User: My target is 7-cyano-7-deazaguanine synthase from Cupriavidus taiwanensis, and my starting design is a 76-residue minibinder.

Target: MTQRAIVLLSGGLDSATVLAMARAQGFETYALSMRYGQRHSSELEAAKRVAAALGAVRHEIVDLDLRRFGGSALTDDALEVPTDGASGGIPVTYVPARNTIMLSLALGWAEAVGGRDLFFGANAVDYSGYPDCRPEYVAAYETLANLATKAGVEGDRFRVHAPIIDMTKGEIIRAGIALGVDYSLTVSCYQADDDGRACGVCDSCRIRRAGFEAAGVPDPTRYQAAA

Starting binder: QKFDVSKAKTAEDFKKGNNYVRSLAKKYLETNDEKYLEEAIQLYKDFKKISDNVYARWVIPFLPFVFLDIKQHDSQ

Folding the sequences together gives this model.
């Protein structure tokens, strides 16, 4: 019987690599993306390209308008996306409870389709300020998943996978290339334009650019025109 | 020093395991001594046996790619 995995897919570099890793482990992959008040849809168009290229058998995009809640530079028009990387603590780009919301949708879908494996791109190396990217969070969510579901309570246990959590961006890129990931299909920028061109100055762009340099791989990113 | 998979329980323990794999890769590159690659393969097998541990699942995917990358650089 083919094992089914739900994979959170944002259209970015990290989630594309995680999808490839789930496929490489022999899972039939079900990709899940969420529209949660994002300023632009180019990330979701990238997620569609990535899902198709990496052979996801289904790709669902769920609308949940997080703009109602505000509280993040990524969902609140009154907040500016940082350009200098100098912030300490939990960054203003943190979307409140994003991974918990996404994993809970994935959990419901997994139970409905008979899957027991959830994959997501939490990374504690580049994103240590985000509470929902930490190893302790992953362990706690797996406990919750098995308490909160009929299947889990009956002993048919769910597993939560964060395969890139301790990897550098350079290591992630090298792994993905070995698995056949085409990073030109991905969009990681917090401020990408409608064509998916990266701003080049946000934290995500800086980390992405440094990652390609560290991997020794030409940066395939399309950048917006500089002034 | 040498990482003992049988005693690993916490996220920090498995992070130490990943750092140990990185040290094996460095020693292999410096010496060309296959014993370091063989030790990394044995660690992969040992982590695979305990993949019910949530933290062990993130080490298993990481380890093969580190050594595949090293072998690609040395494949000539």
């Amino acid at each position: 019987m083919t094992q089914r995995a739900i994979v959170l897919l944002s259209g970015g570099l990290d989630s594309a690599t995680v999808l490839a890793m789930a496929r490489a482990q022999g899972f039939e992959t079900y990709a899940l993306s969420m529209r949660y008040g994002q300023r632009h849809s180019s990330e979701l168009e990238a997620a569609k390209r990535v899902a198709a290229a990496l052979g996801a058998v289904r790709h669902e995009i769920v609308d949940l308008d997080l703009r109602r809640f505000g509280g993040s530079a990524l969902t609140d028009d009154a907040l500016e996306v940082p350009t200098d990387g100098a912030s300490g603590g939990i960054p203003v780009t943190y979307v409140p409870a994003r991974n918990t919301i996404m994993l809970s949708l994935a959990l419901g879908w997994a139970e409905a389709v008979g899957g027991r494996d959830l994959f997501f791109g939490a990374n504690a190396v580049d994103y240590s300020g985000y509470p929902d990217c930490r190893p302790e969070y992953v362990a706690a969510y797996e406990t919750l998943a098995n308490l909160a579901t009929k299947a889990g309570v009956e002993g048919d246990r769910f597993r939560v996978h964060a395969p890139i959590i301790d990897m550098t961006k350079g290591e992630i890129i090298r792994a993905g290339i070995a698995l056949g990931v085409d990073y030109s299909l991905t969009v990681s920028c917090y401020q990408a334009d409608d064509d998916g061109r990266a701003c080049g100055v946000c934290d995500s762009c800086r980390i992405r650019r440094a990652g390609f340099e560290a991997a020794g791989v030409p940066d395939p990113t399309r950048y917006q025109a500089a002034a | 020093q040498k990482f003992d998979v049988s005693k690993a329980k916490t996220a920090e323990d498995f992070k130490k395991g990943n750092n140990y794999v990185r040290s094996l890769a460095k020693k292999y590159l410096e010496t060309n001594d296959e014993k370091y690659l063989e030790e990394a393969i044995q660690l992969y097998k040992d982590f695979k046996k305990i993949s019910d541990n949530v933290y062990a699942r993130w080490v298993i995917p990481f380890l093969p790619f580190v050594f595949l990358d090293i072998k690609q650089h040395d494949s000539q």

What is the site like?

Advisor: It spans helices, a strand and a loop, mixing nonpolar target residues such as P135, P163, I165 and M167 with charged E142, D166, E171 and R174. The binder lays helix 3 across this surface, while helix 1 reaches target P135, D166 and E171. All structures and outcomes here are computed, and none of these binders has been made or measured.

User: Give me a call on P61A/D69E: keep, cut, or indifferent?

Advisor: Keep; predicted binding improves greatly, and this becomes the baseline. Both mutations lie in helix 3. Alanine rests against target P163 as proline does, and glutamate retains the salt bridge to target R174, with less packing. The contacts hardly explain so large a gain. Both new residues generally suit helices better, but this trial cannot divide the credit.

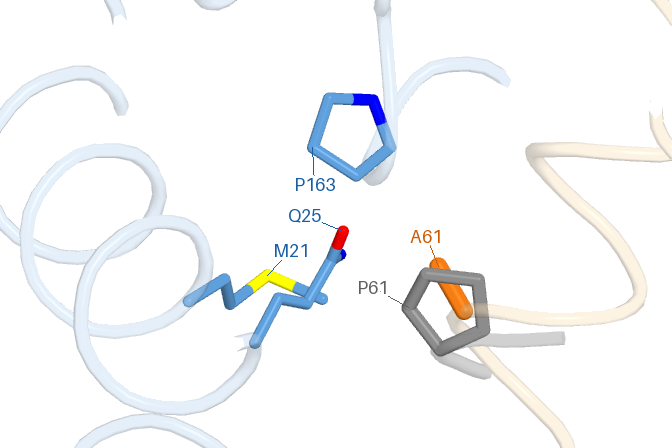
P61A beside target M21, Q25 and P163, with the old side chain gray, the new one orange and target residues blue. Only one of the repeated predictions is pictured each time, with dashes for its possible hydrogen bonds; a bond that most other predictions lack is treated as absent in the text.

User: After F62M/P64L, does the binder bind more or less avidly?

Advisor: Slightly more avidly, by prediction, so both join the baseline. In helix 3, binder F62 lies against target M167 and E171, which methionine only grazes. Leucine reaches target Q25, whereas proline has no stable partner. Binder F65 also shifts from target M21 toward M167, E171 and R174. Either mutation could be responsible.

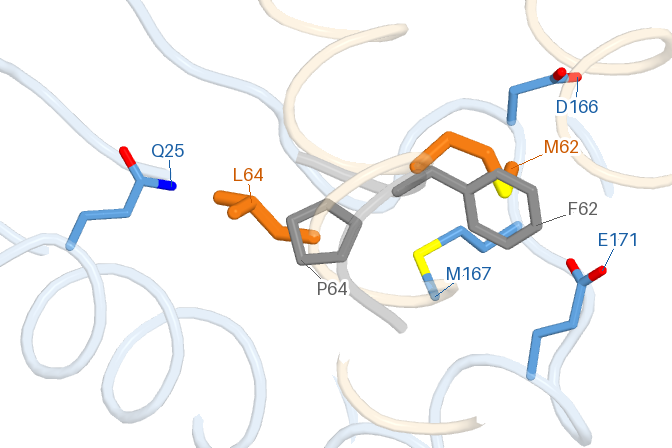
F62M/P64L with target Q25, D166, M167 and E171.

User: Is V54T/F65K worth synthesizing for tighter binding?

Advisor: No, it is predicted to bind worse. Threonine trades valine's contact with target A139 for V138 and a hydrogen bond to E142. Further along helix 3, lysine forms a salt bridge with target E171 but puts positive charge near R174, against which phenylalanine packs. Repulsion and loss of the ring may outweigh the new bonds, though threonine could contribute.

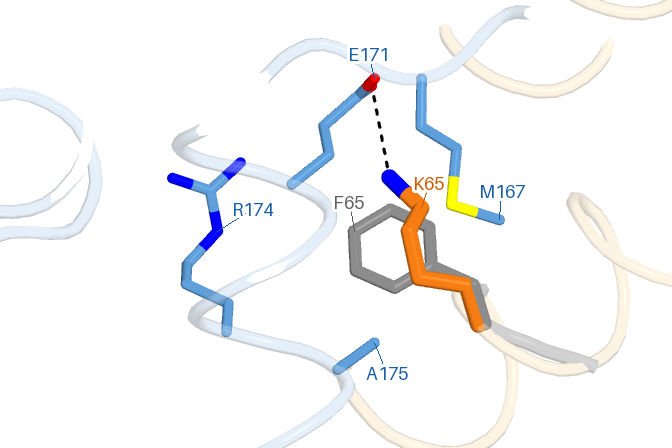
F65K among target M167, E171, R174 and A175.

User: Does E69D reduce affinity?

Advisor: Yes, predicted affinity dips slightly, so glutamate stays. Both acids form the salt bridge to target R174, but binder L64 loses its contact with target Q25. Glutamate's longer reach or greater helix preference may provide a small advantage.

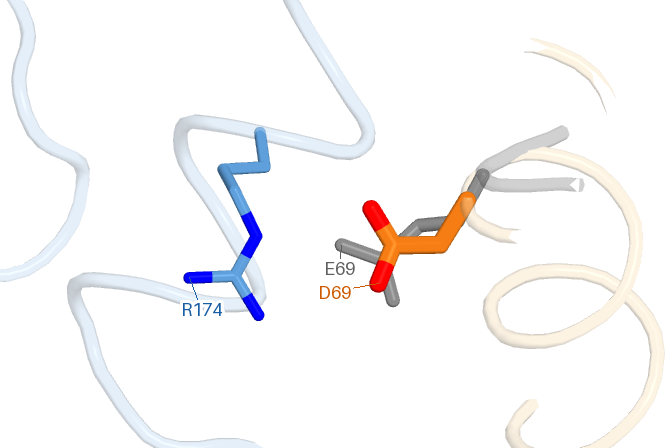
E69D opposite target R174.

User: Keep, cut, or indifferent on L29F/E69D?

Advisor: Indifferent; computed binding is flat, and the baseline stands. Binder position 29, in helix 1, has no lasting target contact with either side chain. Aspartate again pairs with target R174, and the contact with target Q25 again disappears. Any cost of the shorter acid seems small.

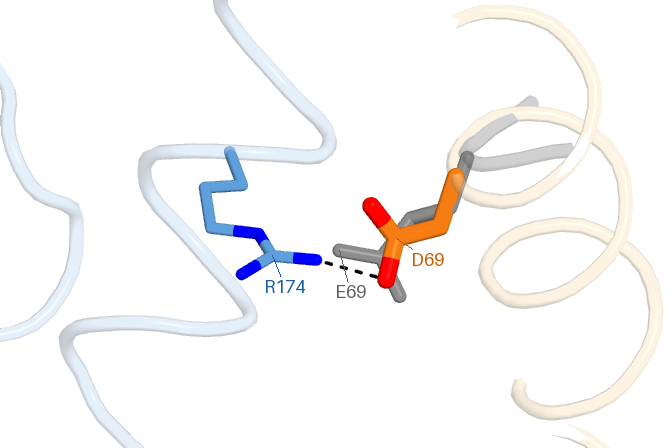
E69D and target R174 in the L29F/E69D variant.

User: Is binding stronger or weaker after R22H/R57K?

Advisor: Far weaker, according to the prediction. In the baseline, binder R22 in helix 1 forms salt bridges with target D166 and E171, and binder R57 in helix 3 forms one with target E142. They also hydrogen-bond to the target backbone, at D166 and V160 respectively. The variant cannot be placed reliably, so its contacts are unknown. Short, mostly neutral histidine and single-amine lysine probably cannot reproduce this network, although their effects are not separated.

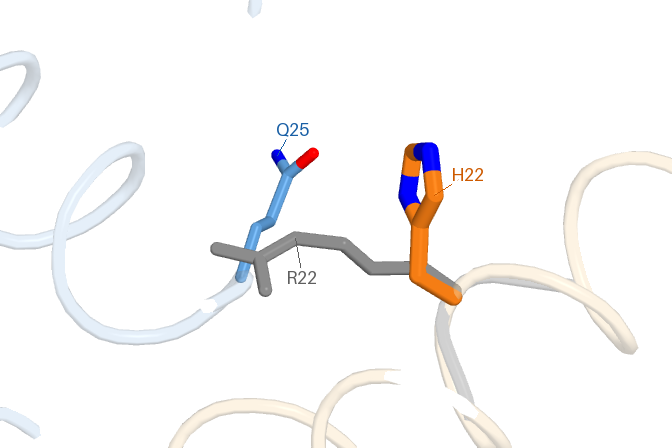
R22H with target Q25, the old binder overlaid on the new pose.

User: Would V54A be worth making?

Advisor: Probably not; predicted binding looks unchanged. Valine, early in helix 3, sits against target A139, which alanine only brushes. Elsewhere, binder A11 meets target P135, binder K15 pairs with target D166, and binder R57 hydrogen-bonds to target H161, possibly offsetting the lost packing.

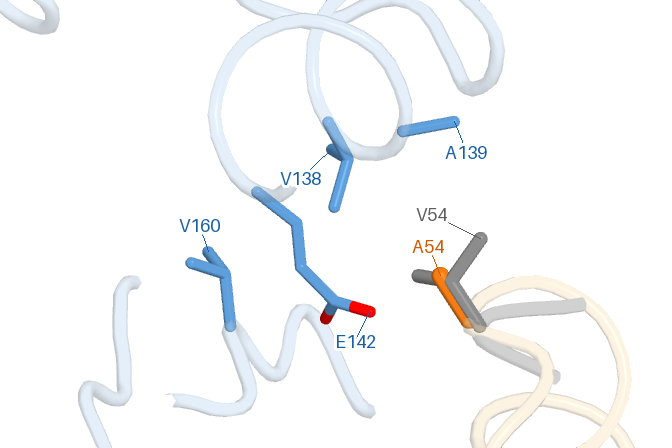
V54A near target V138, A139, E142 and V160.

User: Does V54A/A61S lower affinity?

Advisor: No, modelled affinity is steady, and neither mutation is adopted. Alanine again loosens the contact with target A139, while serine takes over the packing against target P163. Binder position 61 apparently accepts a small polar side chain too.

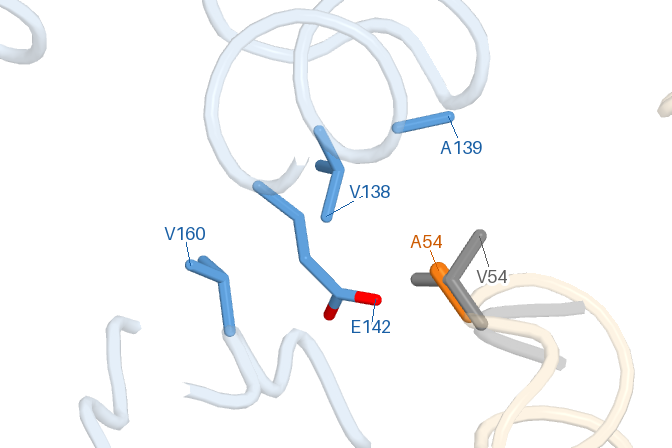
V54A in the V54A/A61S variant, with target V138, A139, E142 and V160.

User: What is your call on A61P?

Advisor: Cut; predicted binding worsens. Either residue touches target P163, though with proline binder L64 leaves target Q25 and some packing appears elsewhere. Proline lacks the backbone hydrogen used in helical bonding and may distort helix 3. This isolated reversal suggests that P61A contributes to the earlier large gain.

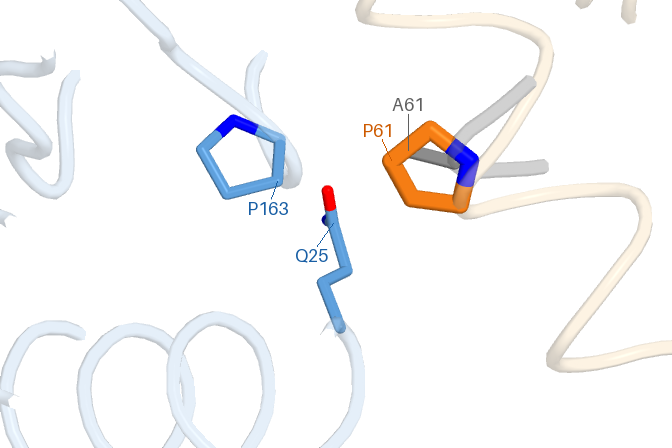
A61P with target Q25 and P163.

User: After S51Q/Y55M, does the binder hold on more or less tightly?

Advisor: Apparently neither; computed binding is about the same. Glutamine, in a binder loop, reaches target R159, where serine has no regular contact. In helix 3, methionine gives up tyrosine's packing against target A139. The effects may cancel, or both may be minor.

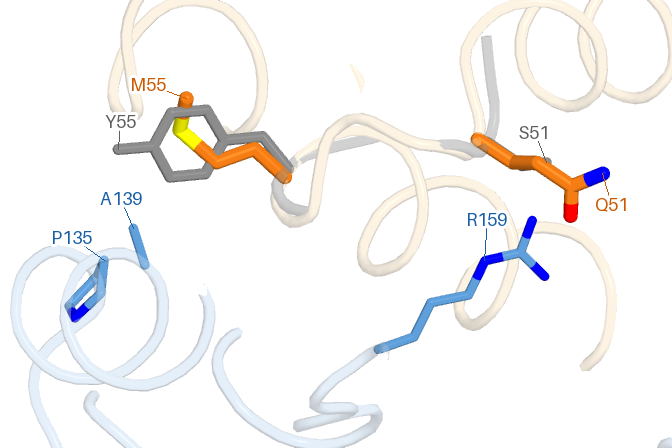
S51Q/Y55M with target P135, A139 and R159.

User: If I want tighter binding, should I synthesize F65H/L68W?

Advisor: No, it is expected to bind worse. Histidine keeps phenylalanine's contacts with target E171, R174 and A175 but loses M167. One helical turn along, tryptophan retains leucine's contact with target L179 and exchanges A178 for A24. Binder L64 also leaves target Q25. Lost nonpolar packing or tryptophan's bulk could be the cause.

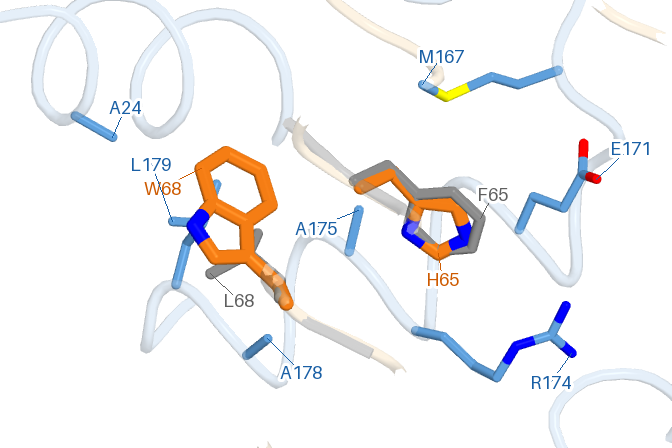
F65H/L68W with target A24, M167, R174, A178 and L179.

User: Does V54P cost any affinity?

Advisor: No, predicted affinity holds level, and valine stays. Proline sits against target A139 just as valine does. Position 54 is near the start of the binder's helix 3, where proline is generally easier to accommodate, which may explain the contrast with position 61.

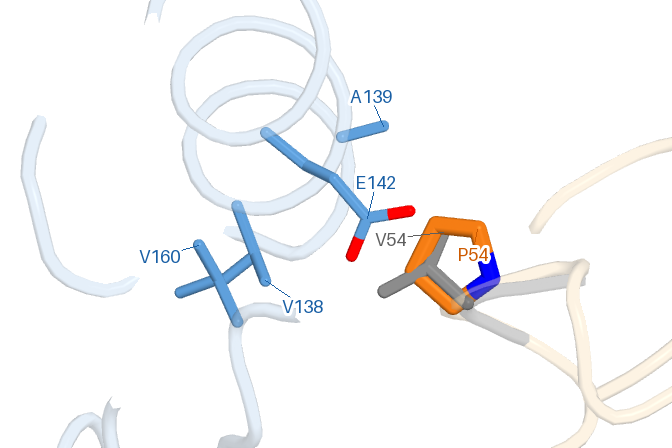
V54P beside target V138, A139, E142 and V160.

User: How do you call W58V?

Advisor: Indifferent; modelled binding is flat. Tryptophan in helix 3 covers target P135 and I165, while valine touches I165 and D166. Binder R22 loses its salt bridge to target D166 and binder Y55 leaves target A139, but binder V54 and Q72 gain packing. The large ring seems dispensable here, though the baseline retains it.

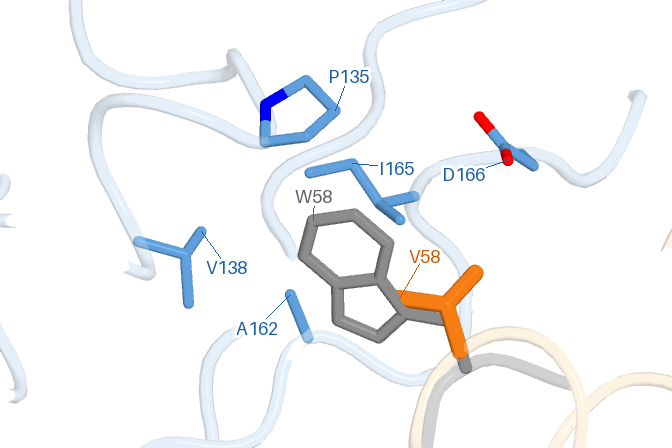
W58V among target P135, V138, A162, I165 and D166.

User: Does M62F make binding more or less avid?

Advisor: Slightly more avid in the prediction, making this the new baseline. Phenylalanine settles against target M167 and E171, which methionine only skims, probably because a rigid ring fills the space better. Binder A11 and V54 regain contact with target P135 and E142, respectively. This points to P64L as the helpful half of F62M/P64L.

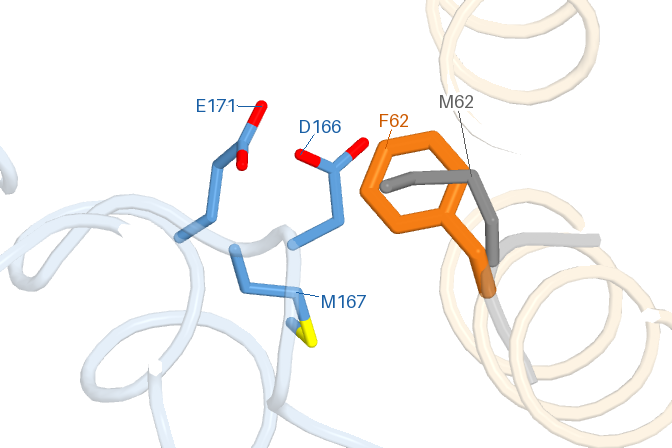
M62F with target D166, M167 and E171.

User: Is W58L/F62Y a candidate for synthesis?

Advisor: No, its predicted binding is worse. Leucine keeps tryptophan's contacts with target P135 and I165 and adds A162. Tyrosine stays against target M167 but now hydrogen-bonds to E171, which loses its salt bridge with binder R22. The hydroxyl may compete with that arginine, though leucine's share is unresolved.

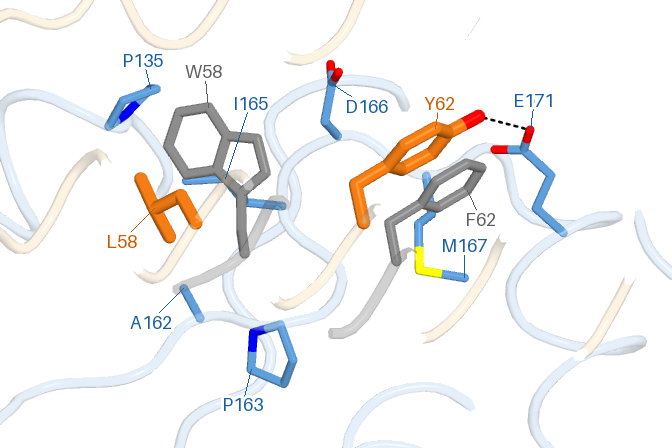
W58L/F62Y with target P135, A162, I165, M167 and E171.

User: Does F65H/Q72I weaken affinity?

Advisor: No, computed affinity is about level, so the baseline remains. Histidine keeps target M167, R174 and A175 but loses E171. Late in helix 3, isoleucine packs against target A178, which glutamine scarcely reaches. Either that compensates, or histidine is tolerated and tryptophan explains the loss with F65H/L68W.

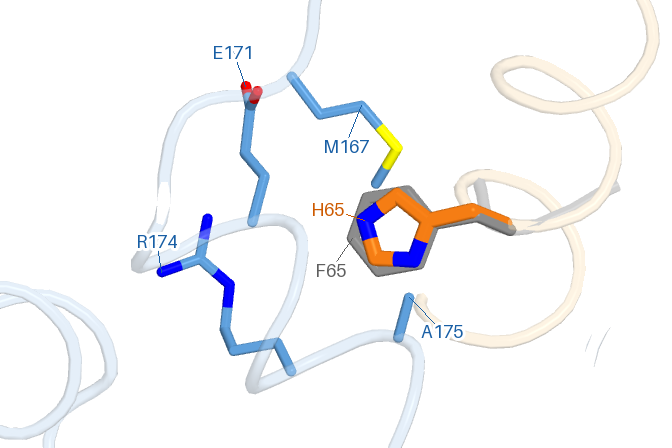
F65H beside target M167, E171, R174 and A175.

User: And L64E: keep, cut, or indifferent?

Advisor: Keep; predicted binding improves slightly, and it enters the baseline. Leucine by now only grazes target Q25, and glutamate does the same, so the contacts do not explain the gain. A charged residue may simply suit this edge of helix 3.

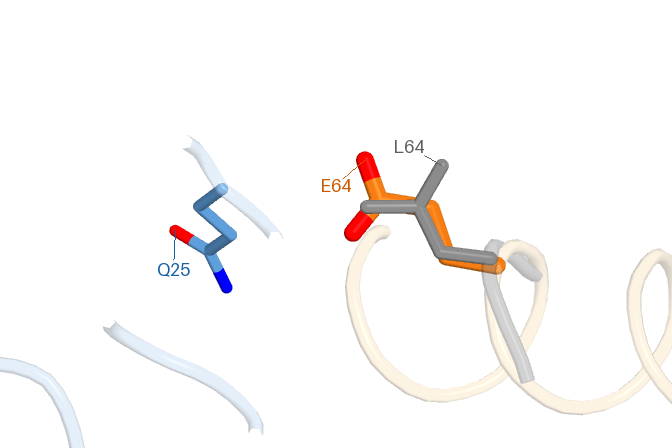
L64E near target Q25.

User: Is binding tighter or looser with V54A/E69D?

Advisor: Neither, by prediction. Alanine keeps target A139 but loses E142, and aspartate preserves the salt bridge to target R174 without glutamate's packing. A new salt bridge between binder D52 and target R159 may make up the difference.

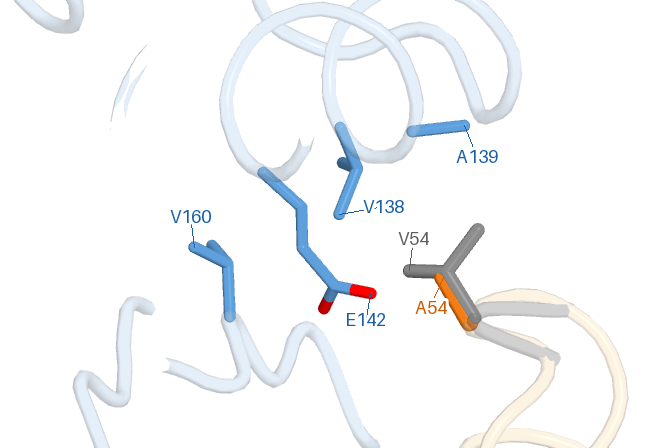
V54A in the V54A/E69D variant, with target V138, A139, E142 and V160.

User: Does R57D reduce the binder's affinity?

Advisor: Yes, predicted affinity falls sharply. Arginine pairs with target E142, lies along R159 and hydrogen-bonds to the backbone of V160. With aspartate, no dependable bound arrangement emerges. A short acid cannot donate that bond and would probably repel target E142. This single mutation indicates that binder R57 matters in its own right.

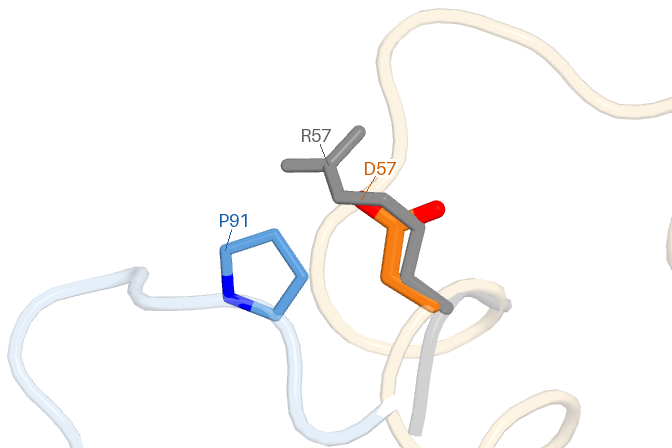
R57D with target P91, the old binder overlaid on the new pose.

User: Which design is best overall?

Advisor: The baseline carrying P61A/P64E/D69E relative to the start. It is predicted to bind far better than the starting design, with a confidently modelled interface.

Final binder: QKFDVSKAKTAEDFKKGNNYVRSLAKKYLETNDEKYLEEAIQLYKDFKKISDNVYARWVIAFLEFVFLEIKQHDSQ

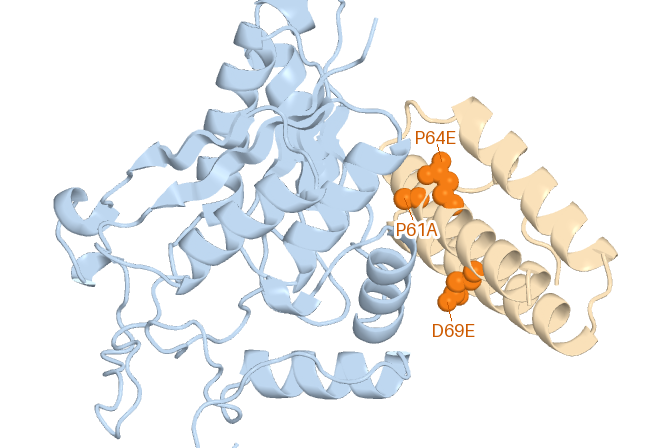
The final complex, with the target pale blue, the binder pale orange and the side chains changed by P61A/P64E/D69E as orange spheres.

User: What does this target want from a binder?

Advisor: The predictions favor arginines that engage both the target's acids and its backbone: binder R57 at target E142 and V160, and binder R22 at target D166 and E171. The evidence is firmest for R57, since R22 changes only alongside it. Binder N18 adds a hydrogen bond to target D166, though no trial probes it.

Along helix 3, they favor a small residue at 61 against target P163, phenylalanine at 62 against target M167 and E171, and an acid at 69 for target R174, with glutamate marginally ahead. Binder F65 and L68 extend the nonpolar face over target A175, A178 and L179, and glutamate is slightly preferred to leucine at peripheral position 64. Binder position 54 accepts valine, alanine or proline, and 58 accepts valine as well as tryptophan.

The predictions argue most clearly against an acid at binder position 57 and proline at 61. Lysine at 65, tyrosine at 62 and tryptophan at 68 also warrant caution, although each appears only with a second mutation. A new polar bond is no guarantee of better predicted binding, especially where it displaces existing packing or a salt bridge.